# Shaping a nanobody against an MliC family protein

The surface this nanobody covers is a patch of strands and loops on an MliC family protein from Ahrensia kielensis, where aromatic and aliphatic side chains lie among charged ones. All structures here are computed, and each mutation's effect is inferred from those predictions rather than measured.

Target: MINQLPKIAYTAAMLGVLAGCESIDQEPSNARQFAQTTSVKIYKYTCNEGIPLTLRFEETGGNSFVTWTHDGFSGARLPQVRSGSGSRYAANGYEIHSKGNSVYLNLRGIVDNCRR

Starting nanobody: EVQLVESGGGLVQPGGSLRLSCAASGVTSSNSAMGWFRQAPGKGREFVATHRTLLGRGRTNYADSVKGRFTISRDNAGNSVYLQMNSLRAEDTAVYYCLFVEIPLGGDAELPAYWGQGTQVTVSS

Predicted structure:
Amino acid sequence: MINQLPKIAYTAAMLGVLAGCESIDQEPSNARQFAQTTSVKIYKYTCNEGIPLTLRFEETGGNSFVTWTHDGFSGARLPQVRSGSGSRYAANGYEIHSKGNSVYLNLRGIVDNCRR
Amino acid sequence: EVQLVESGGGLVQPGGSLRLSCAASGVTSSNSAMGWFRQAPGKGREFVATHRTLLGRGRTNYADSVKGRFTISRDNAGNSVYLQMNSLRAEDTAVYYCLFVEIPLGGDAELPAYWGQGTQVTVSS
């Protein structure tokens, strides 16, 4: 049992692994980061003339957003806004309104109706 | 940069036909949509029809109220759009606005949108 103490002390001195201690300091930061959850749901729809629509719904920290791809092009992420029914996302002349299996979109004048 | 000039509006009897034209100038992109919205007195601007070209693919879409009566077409260069309006009804009376939307590749940019000054269509006996 005598041989263990000198080697352990020697190993502890080599743990001038201040990097190891810095890894421990990251735990509170990681805990705060992990307390903020992100939920993502992806739905695919068929629009007029068979045009594909993909909607990526994201919820982060109590805020809801959608990212969209319509016939292979995408635009800016849209924040959720108030609506009487369904889920409505709008900014800067863009609008996506999801209700049940149906979606209405207006992308600065490009209008479509889609369903899944 | 993009400027739009509508033409072809006028007075027509119910059941008649009109053809609207819209010419775009200053166009720099082959990926774009052109189309028509309309606004009747006391109402908001409502979608009528669009023609979109993306990566060489053309797509059309119509409001339910005009399907089977209106036909949108676009010239080969993509700088002019036409709306053939048949079987016109009193409820089609409105100012018709041309729309041009540029579709930049890359995903995160706003789609630049340009509107014409409008052309009056009146359907009255």
């Amino acid at each position: 049992m005598i041989n263990q103490l000198p080697k352990i002390a020697y190993t502890a001195a080599m743990l001038g692994v201040l990097a190891g201690c810095e890894s421990i300091d990251q735990e509170p930061s990681n805990a705060r980061q992990f307390a903020q959850t992100t939920s993502v749901k992806i739905y695919k729809y068929t629009c007029n003339e068979g045009i594909p629509l993909t909607l990526r719904f994201e919820e982060t920290g109590g805020n809801s957003f959608v990212t969209w791809t319509h016939d292979g092009f995408s635009g800016a992420r849209l924040p959720q806004v108030r609506s009487g029914s369904g889920s409505r996302y709008a900014a800067n002349g863009y609008e996506i309104h999801s209700k049940g299996n149906s979606v209405y979109l207006n992308l600065r004048g490009i209008v479509d109706n889609c369903r899944r | 940069e993009v400027q739009l000039v509508e033409s072809g509006g006028g007075l027509v009897q119910p059941g008649g036909s009109l053809r609207l034209s819209c010419a775009a100038s200053g166009v720099t992109s082959s990926n774009s949509a052109m189309g028509w919205f309309r606004q009747a007195p006391g109402k908001g601007r409502e979608f009528v029809a669009t023609h979109r070209t993306l990566l060489g693919r053309g797509r059309t879409n119509y409001a339910d109220s005009v399907k089977g009566r209106f036909t949108i077409s676009r010239d080969n260069a993509g700088n002019s759009v036409y709306l053939q309006m048949n079987s016109l009804r009193a409820e089609d009376t409105a100012v018709y606005y041309c729309l041009f939307v540029e579709i930049p590749l890359g995903g995160d940019a706003e789609l630049p949108a340009y509107w014409g000054q409008g052309t009056q269509v009146t359907v009255s006996s």

Residues are numbered sequentially along each chain, without an antibody scheme. Mutations are always in the binder, and each variant is made from, and compared with, the running best.

## 1. I103R

Is the binder predicted to bind better with I103R? No, worse. In the binder's CDR3, I103 rests against target F73 and I110, while the arginine variant has no reliable placement. A long, charged side chain probably suits these nonpolar neighbours poorly.

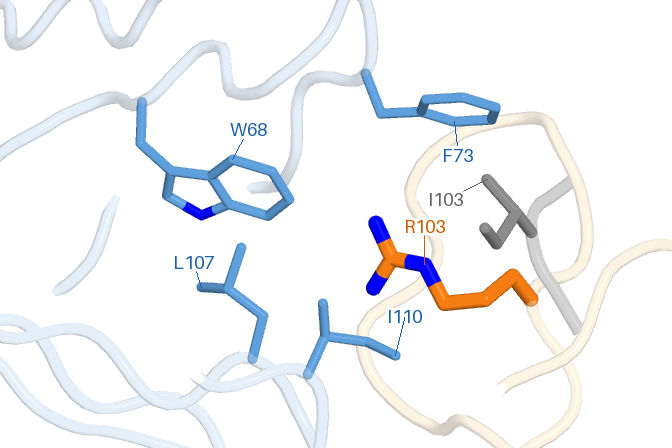
I103R beside target W68, F73, L107 and I110, with the old side chain gray, the new one orange and target residues blue. In every panel, a dashed line is a polar contact in that particular model; some don't hold up in repeat predictions, and the text doesn't count them.

## 2. V101D

Would V101D be an upgrade for predicted binding? No, a large downgrade. The CDR3 valine touches target I110, and with aspartate the model cannot settle on a complex. Burying a carboxylate against hydrocarbon is a likely cost.

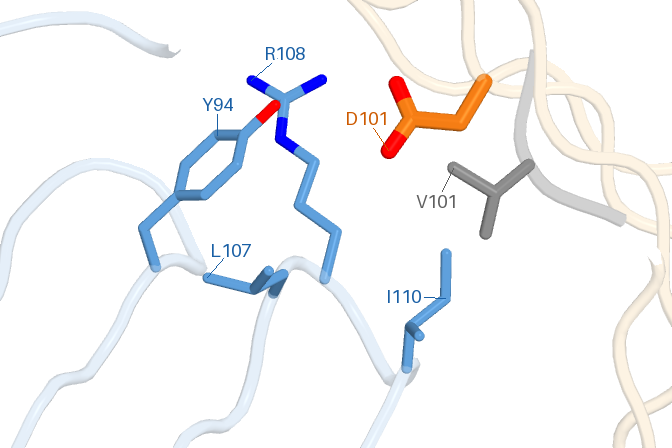
V101D near target Y94, L107, R108 and I110.

## 3. R59H

Is R59H neutral for predicted binding? No, it is beneficial. In CDR2, arginine lies against target E49 and I51 and forms a salt bridge with target D71. Histidine gives up that bridge, keeps the I51 contact and hydrogen-bonds to E49. A compact polar ring may fit better here, especially as binder R52 and R57 already pair with D71. R59H joins the running best.

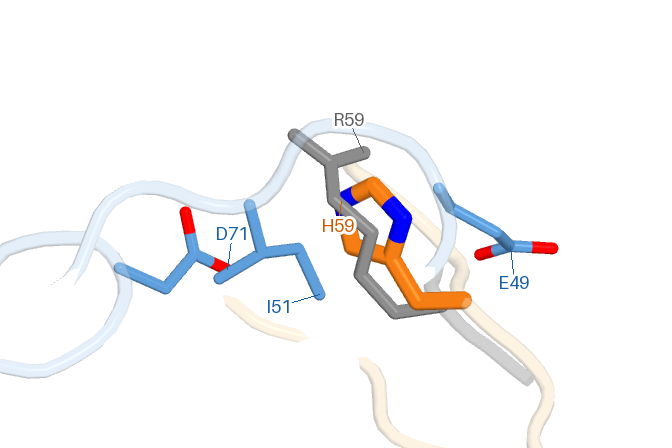
R59H with target E49, I51 and D71.

## 4. L99K

Would L99K change how the binder is expected to hold the target? Yes, it would hold much more weakly. The CDR3 leucine sits against target G109, and lysine leaves the binding position uncertain. Glycine allows close approach but has no side chain to offset a charge, which may explain the loss.

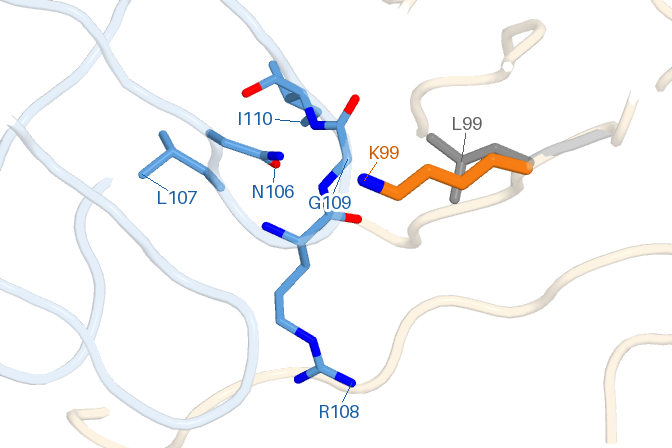
L99K laid onto the earlier design's pose, near target N106, L107, R108, G109 and I110.

## 5. L54H+H59I

Does L54H+H59I compromise predicted binding? Yes, severely. In CDR2, L54 contacts target D71 and F73, while H59 hydrogen-bonds to target E49 and touches I51. The variant yields no trustworthy complex. Isoleucine cannot make that hydrogen bond, and histidine is a more polar neighbour for F73, but either mutation or both could be responsible.

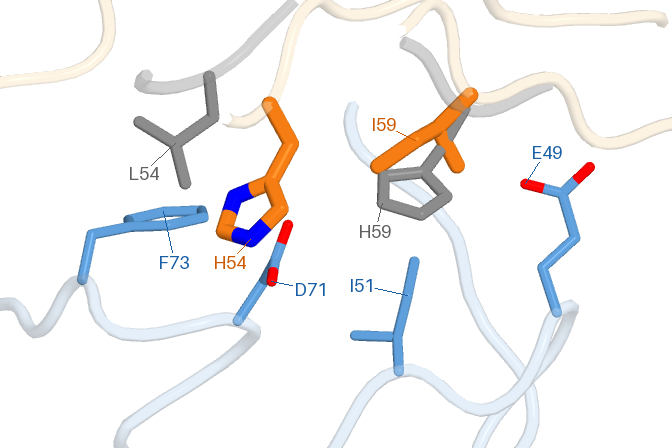
L54H+H59I laid onto the earlier design's pose, with target E49, I51, D71 and F73.

## 6. L111M

Does the L111M variant retain less predicted affinity than the running best? No, it holds more. This CDR3 leucine nestles against target F73, Y94, L107 and R108, and its backbone hydrogen-bonds to Y94 and R108. Methionine preserves all of this and also reaches target I110. Its longer, flexible chain plausibly follows the surface more closely. L111M is carried forward.

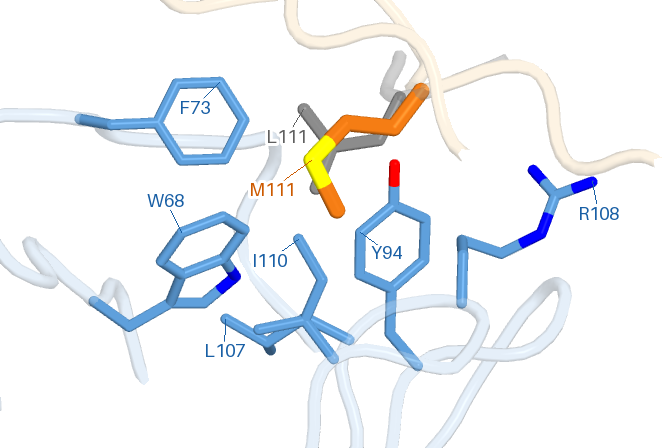
L111M among target W68, F73, Y94, L107, R108 and I110.

## 7. D108G+M111L

Does modelled binding improve with D108G+M111L? No, it stays about the same. In CDR3, D108 has no lasting target contact, whereas glycine makes a backbone-to-backbone hydrogen bond with target S74. Returning to leucine at 111 loses the contact with target I110, and binder L54 gains one with target F73. Gains and losses may cancel. The running best keeps D108 and M111.

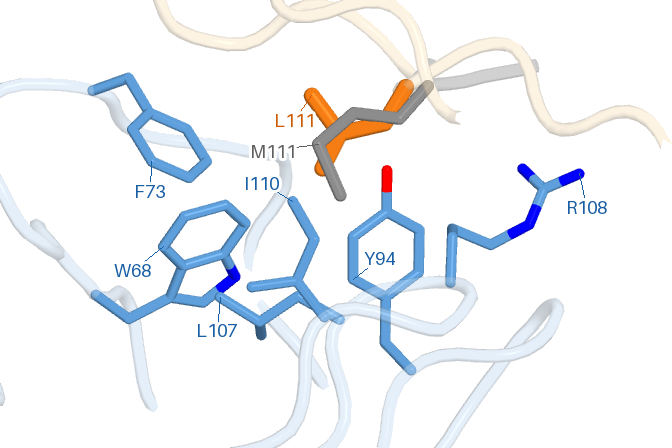
M111L among target W68, F73, Y94, L107, R108 and I110.

## 8. A33P

Suppose A33P is swapped in: is that a predicted upgrade? No, a steep downgrade. The small CDR1 alanine meets target I110, and with proline no dependable binding position emerges. Proline restricts the backbone and removes its amide hydrogen, so it may distort this part of the nanobody.

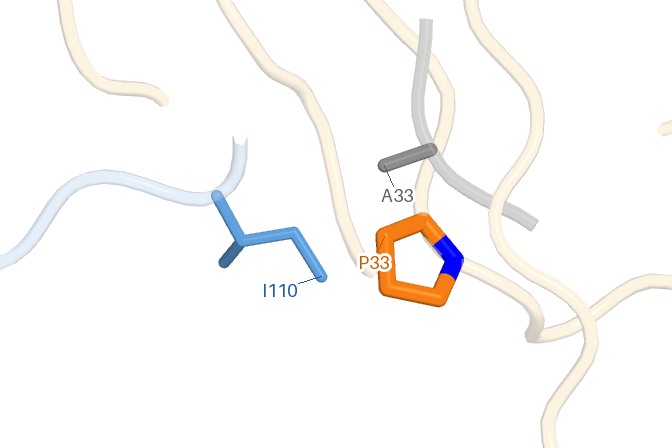
A33P beside target I110.

## 9. I103W

Is I103W a neutral change for computed binding? No, it is highly detrimental. Tryptophan still touches target F73 and I110, as isoleucine does, but binder M111 loses both. Meanwhile, binder L54 gains contact with F73, and binder A109 touches target G75 and hydrogen-bonds through its backbone to target Y94. The bulky ring seems to rearrange CDR3 at a cost these new contacts do not repay.

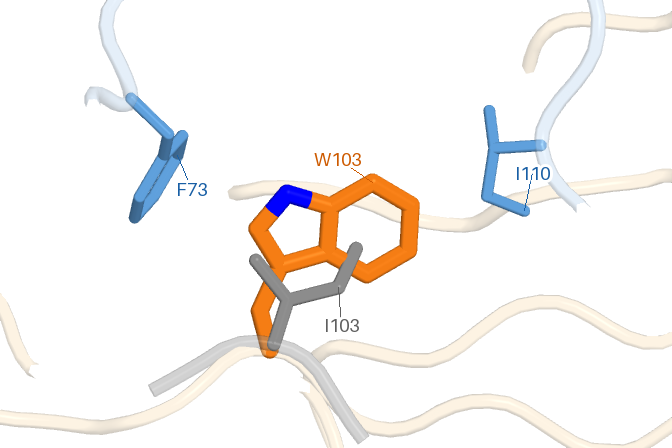
I103W with target F73 and I110.

## 10. R52Y+E110D

Would R52Y+E110D leave the binder binding any differently? Yes, more strongly, by prediction. In CDR2, R52 hydrogen-bonds to target H70 and forms a salt bridge with D71. Tyrosine instead hydrogen-bonds to D71 and spreads across target I51, H70, D71, F73 and I110. In CDR3, the shorter D110 keeps glutamate's salt bridge with target R108.

Nearby, binder L54, H59 and A113 gain contacts with target F73, D71 and R108 respectively, while binder M111 stops packing against target R108 and I110. A ring with a hydroxyl plausibly suits this partly oily, partly acidic patch, though neither mutation is tested alone. Both enter the running best.

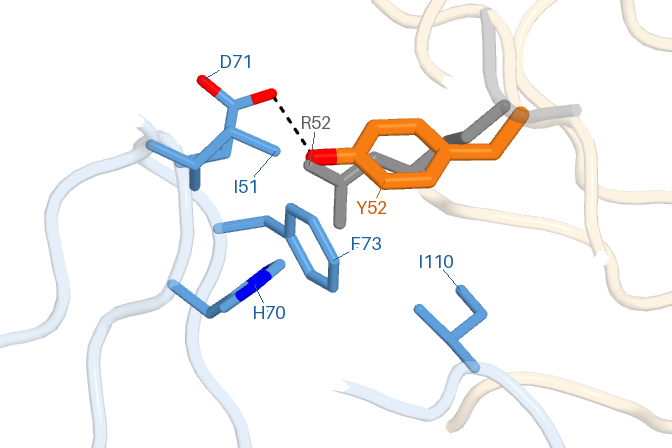
R52Y with target I51, H70, D71, F73 and I110.

## 11. V101Q

Is predicted binding compromised by V101Q? Yes, heavily. Binder V101 now leans on target R108, and the glutamine variant cannot be placed with confidence. Since aspartate also fares badly here, the position seems to need a small nonpolar side chain, and avoiding charge is not enough.

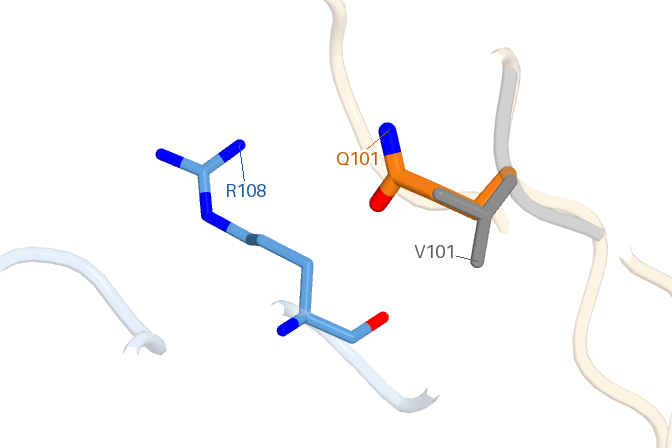
V101Q laid onto the earlier design's pose, beside target R108.

## 12. D108P+D110W

Does D108P+D110W retain less expected affinity than the running best? Yes, it retains less. At binder position 108, aspartate and proline both merely graze target S74, G75 and A76. Tryptophan at 110 trades the salt bridge with target R108 for packing against target Y94. Binder M111 regains target I110, but binder Y52 and V101 lose target F73 and R108 respectively. The missing salt bridge is a plausible cause, although proline may contribute.

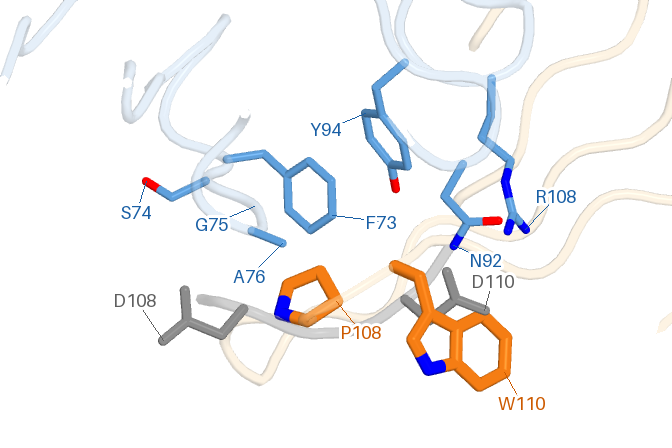
D108P+D110W near target F73, S74, G75, A76, N92, Y94 and R108.

## 13. A109S

Is binding expected to be better with A109S? No, about the same. In CDR3, alanine and serine each only brush target S74, so the added hydroxyl apparently has little to engage. The running best keeps alanine.

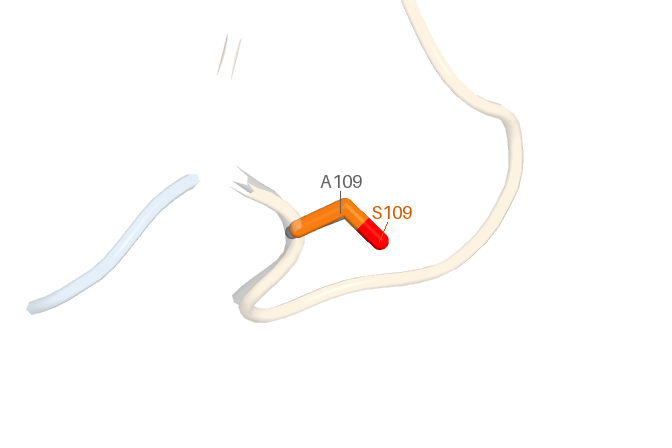
A109S, with no target residue close enough to be drawn.

## 14. I103M

Would swapping in I103M upgrade modelled binding? No, it is a downgrade. Methionine keeps isoleucine's contact with target I110 but loses target F73. Binder Y52 also loses F73, and binder A113 loses target R108. Taken with arginine and tryptophan, this suggests that isoleucine's compact, branched shape matters alongside its nonpolar character.

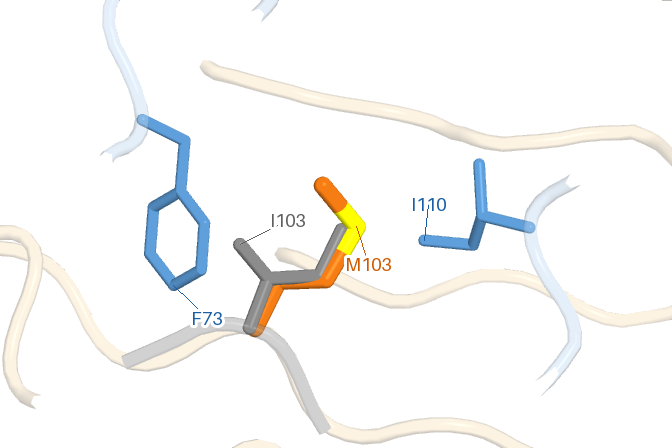
I103M with target F73 and I110.

## 15. D108Q

Is D108Q neutral as far as predicted binding goes? Yes, neutral. Binder D108 skims target S74, G75 and A76, and glutamine skims S74 and G75. Charge seems to matter little at this edge of the interface, and D108 stays.

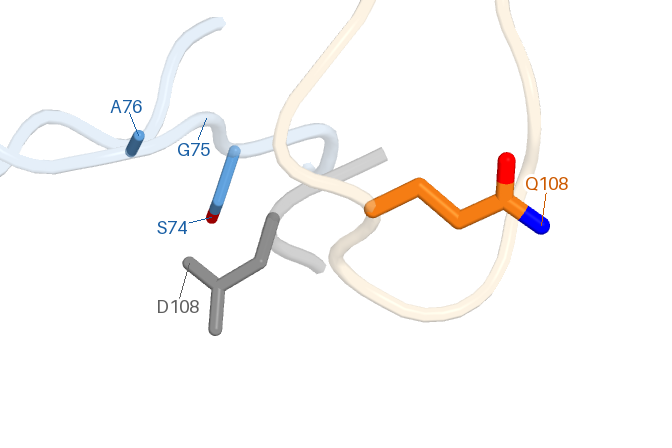
D108Q near target S74, G75 and A76.

## What this target wants from a binder

The best design overall is variant 10, which carries R52Y+R59H+E110D+L111M and is predicted to bind far better than the starting nanobody, with a confidently modelled interface.

Final nanobody: EVQLVESGGGLVQPGGSLRLSCAASGVTSSNSAMGWFRQAPGKGREFVATHYTLLGRGHTNYADSVKGRFTISRDNAGNSVYLQMNSLRAEDTAVYYCLFVEIPLGGDADMPAYWGQGTQVTVSS

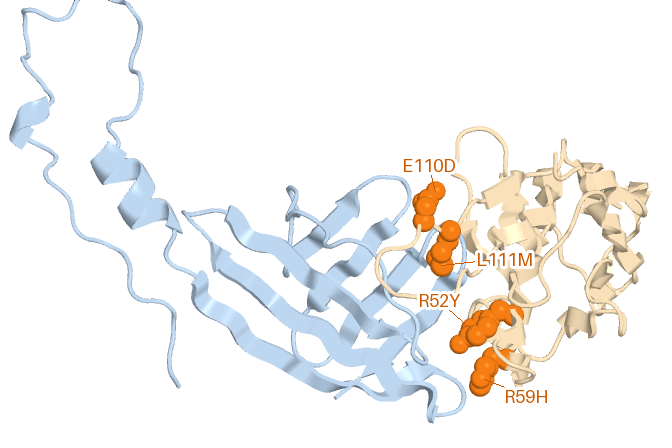
The final complex, with the target pale blue, the binder pale orange and side chains that differ from the start as orange spheres.

Around target F73, L107, G109 and I110, the predictions favor closely fitted nonpolar side chains: binder A33, L99, I103 and M111, with V101 alongside at target R108. They disfavor proline at binder position 33, lysine at 99, aspartate or glutamine at 101, and arginine, tryptophan or methionine at 103.

At the acidic patch of target E49 and D71, they favor hydrogen-bonding rings: binder H59 and probably Y52, flanked by L54 and the salt bridge from R57. An acid at binder position 110, paired with target R108, also looks worth keeping. Binder framework residues F37, F47, T60 and N61 contact the target in both the starting and final designs but are untested, while binder positions 108 and 109 appear tolerant of modest changes.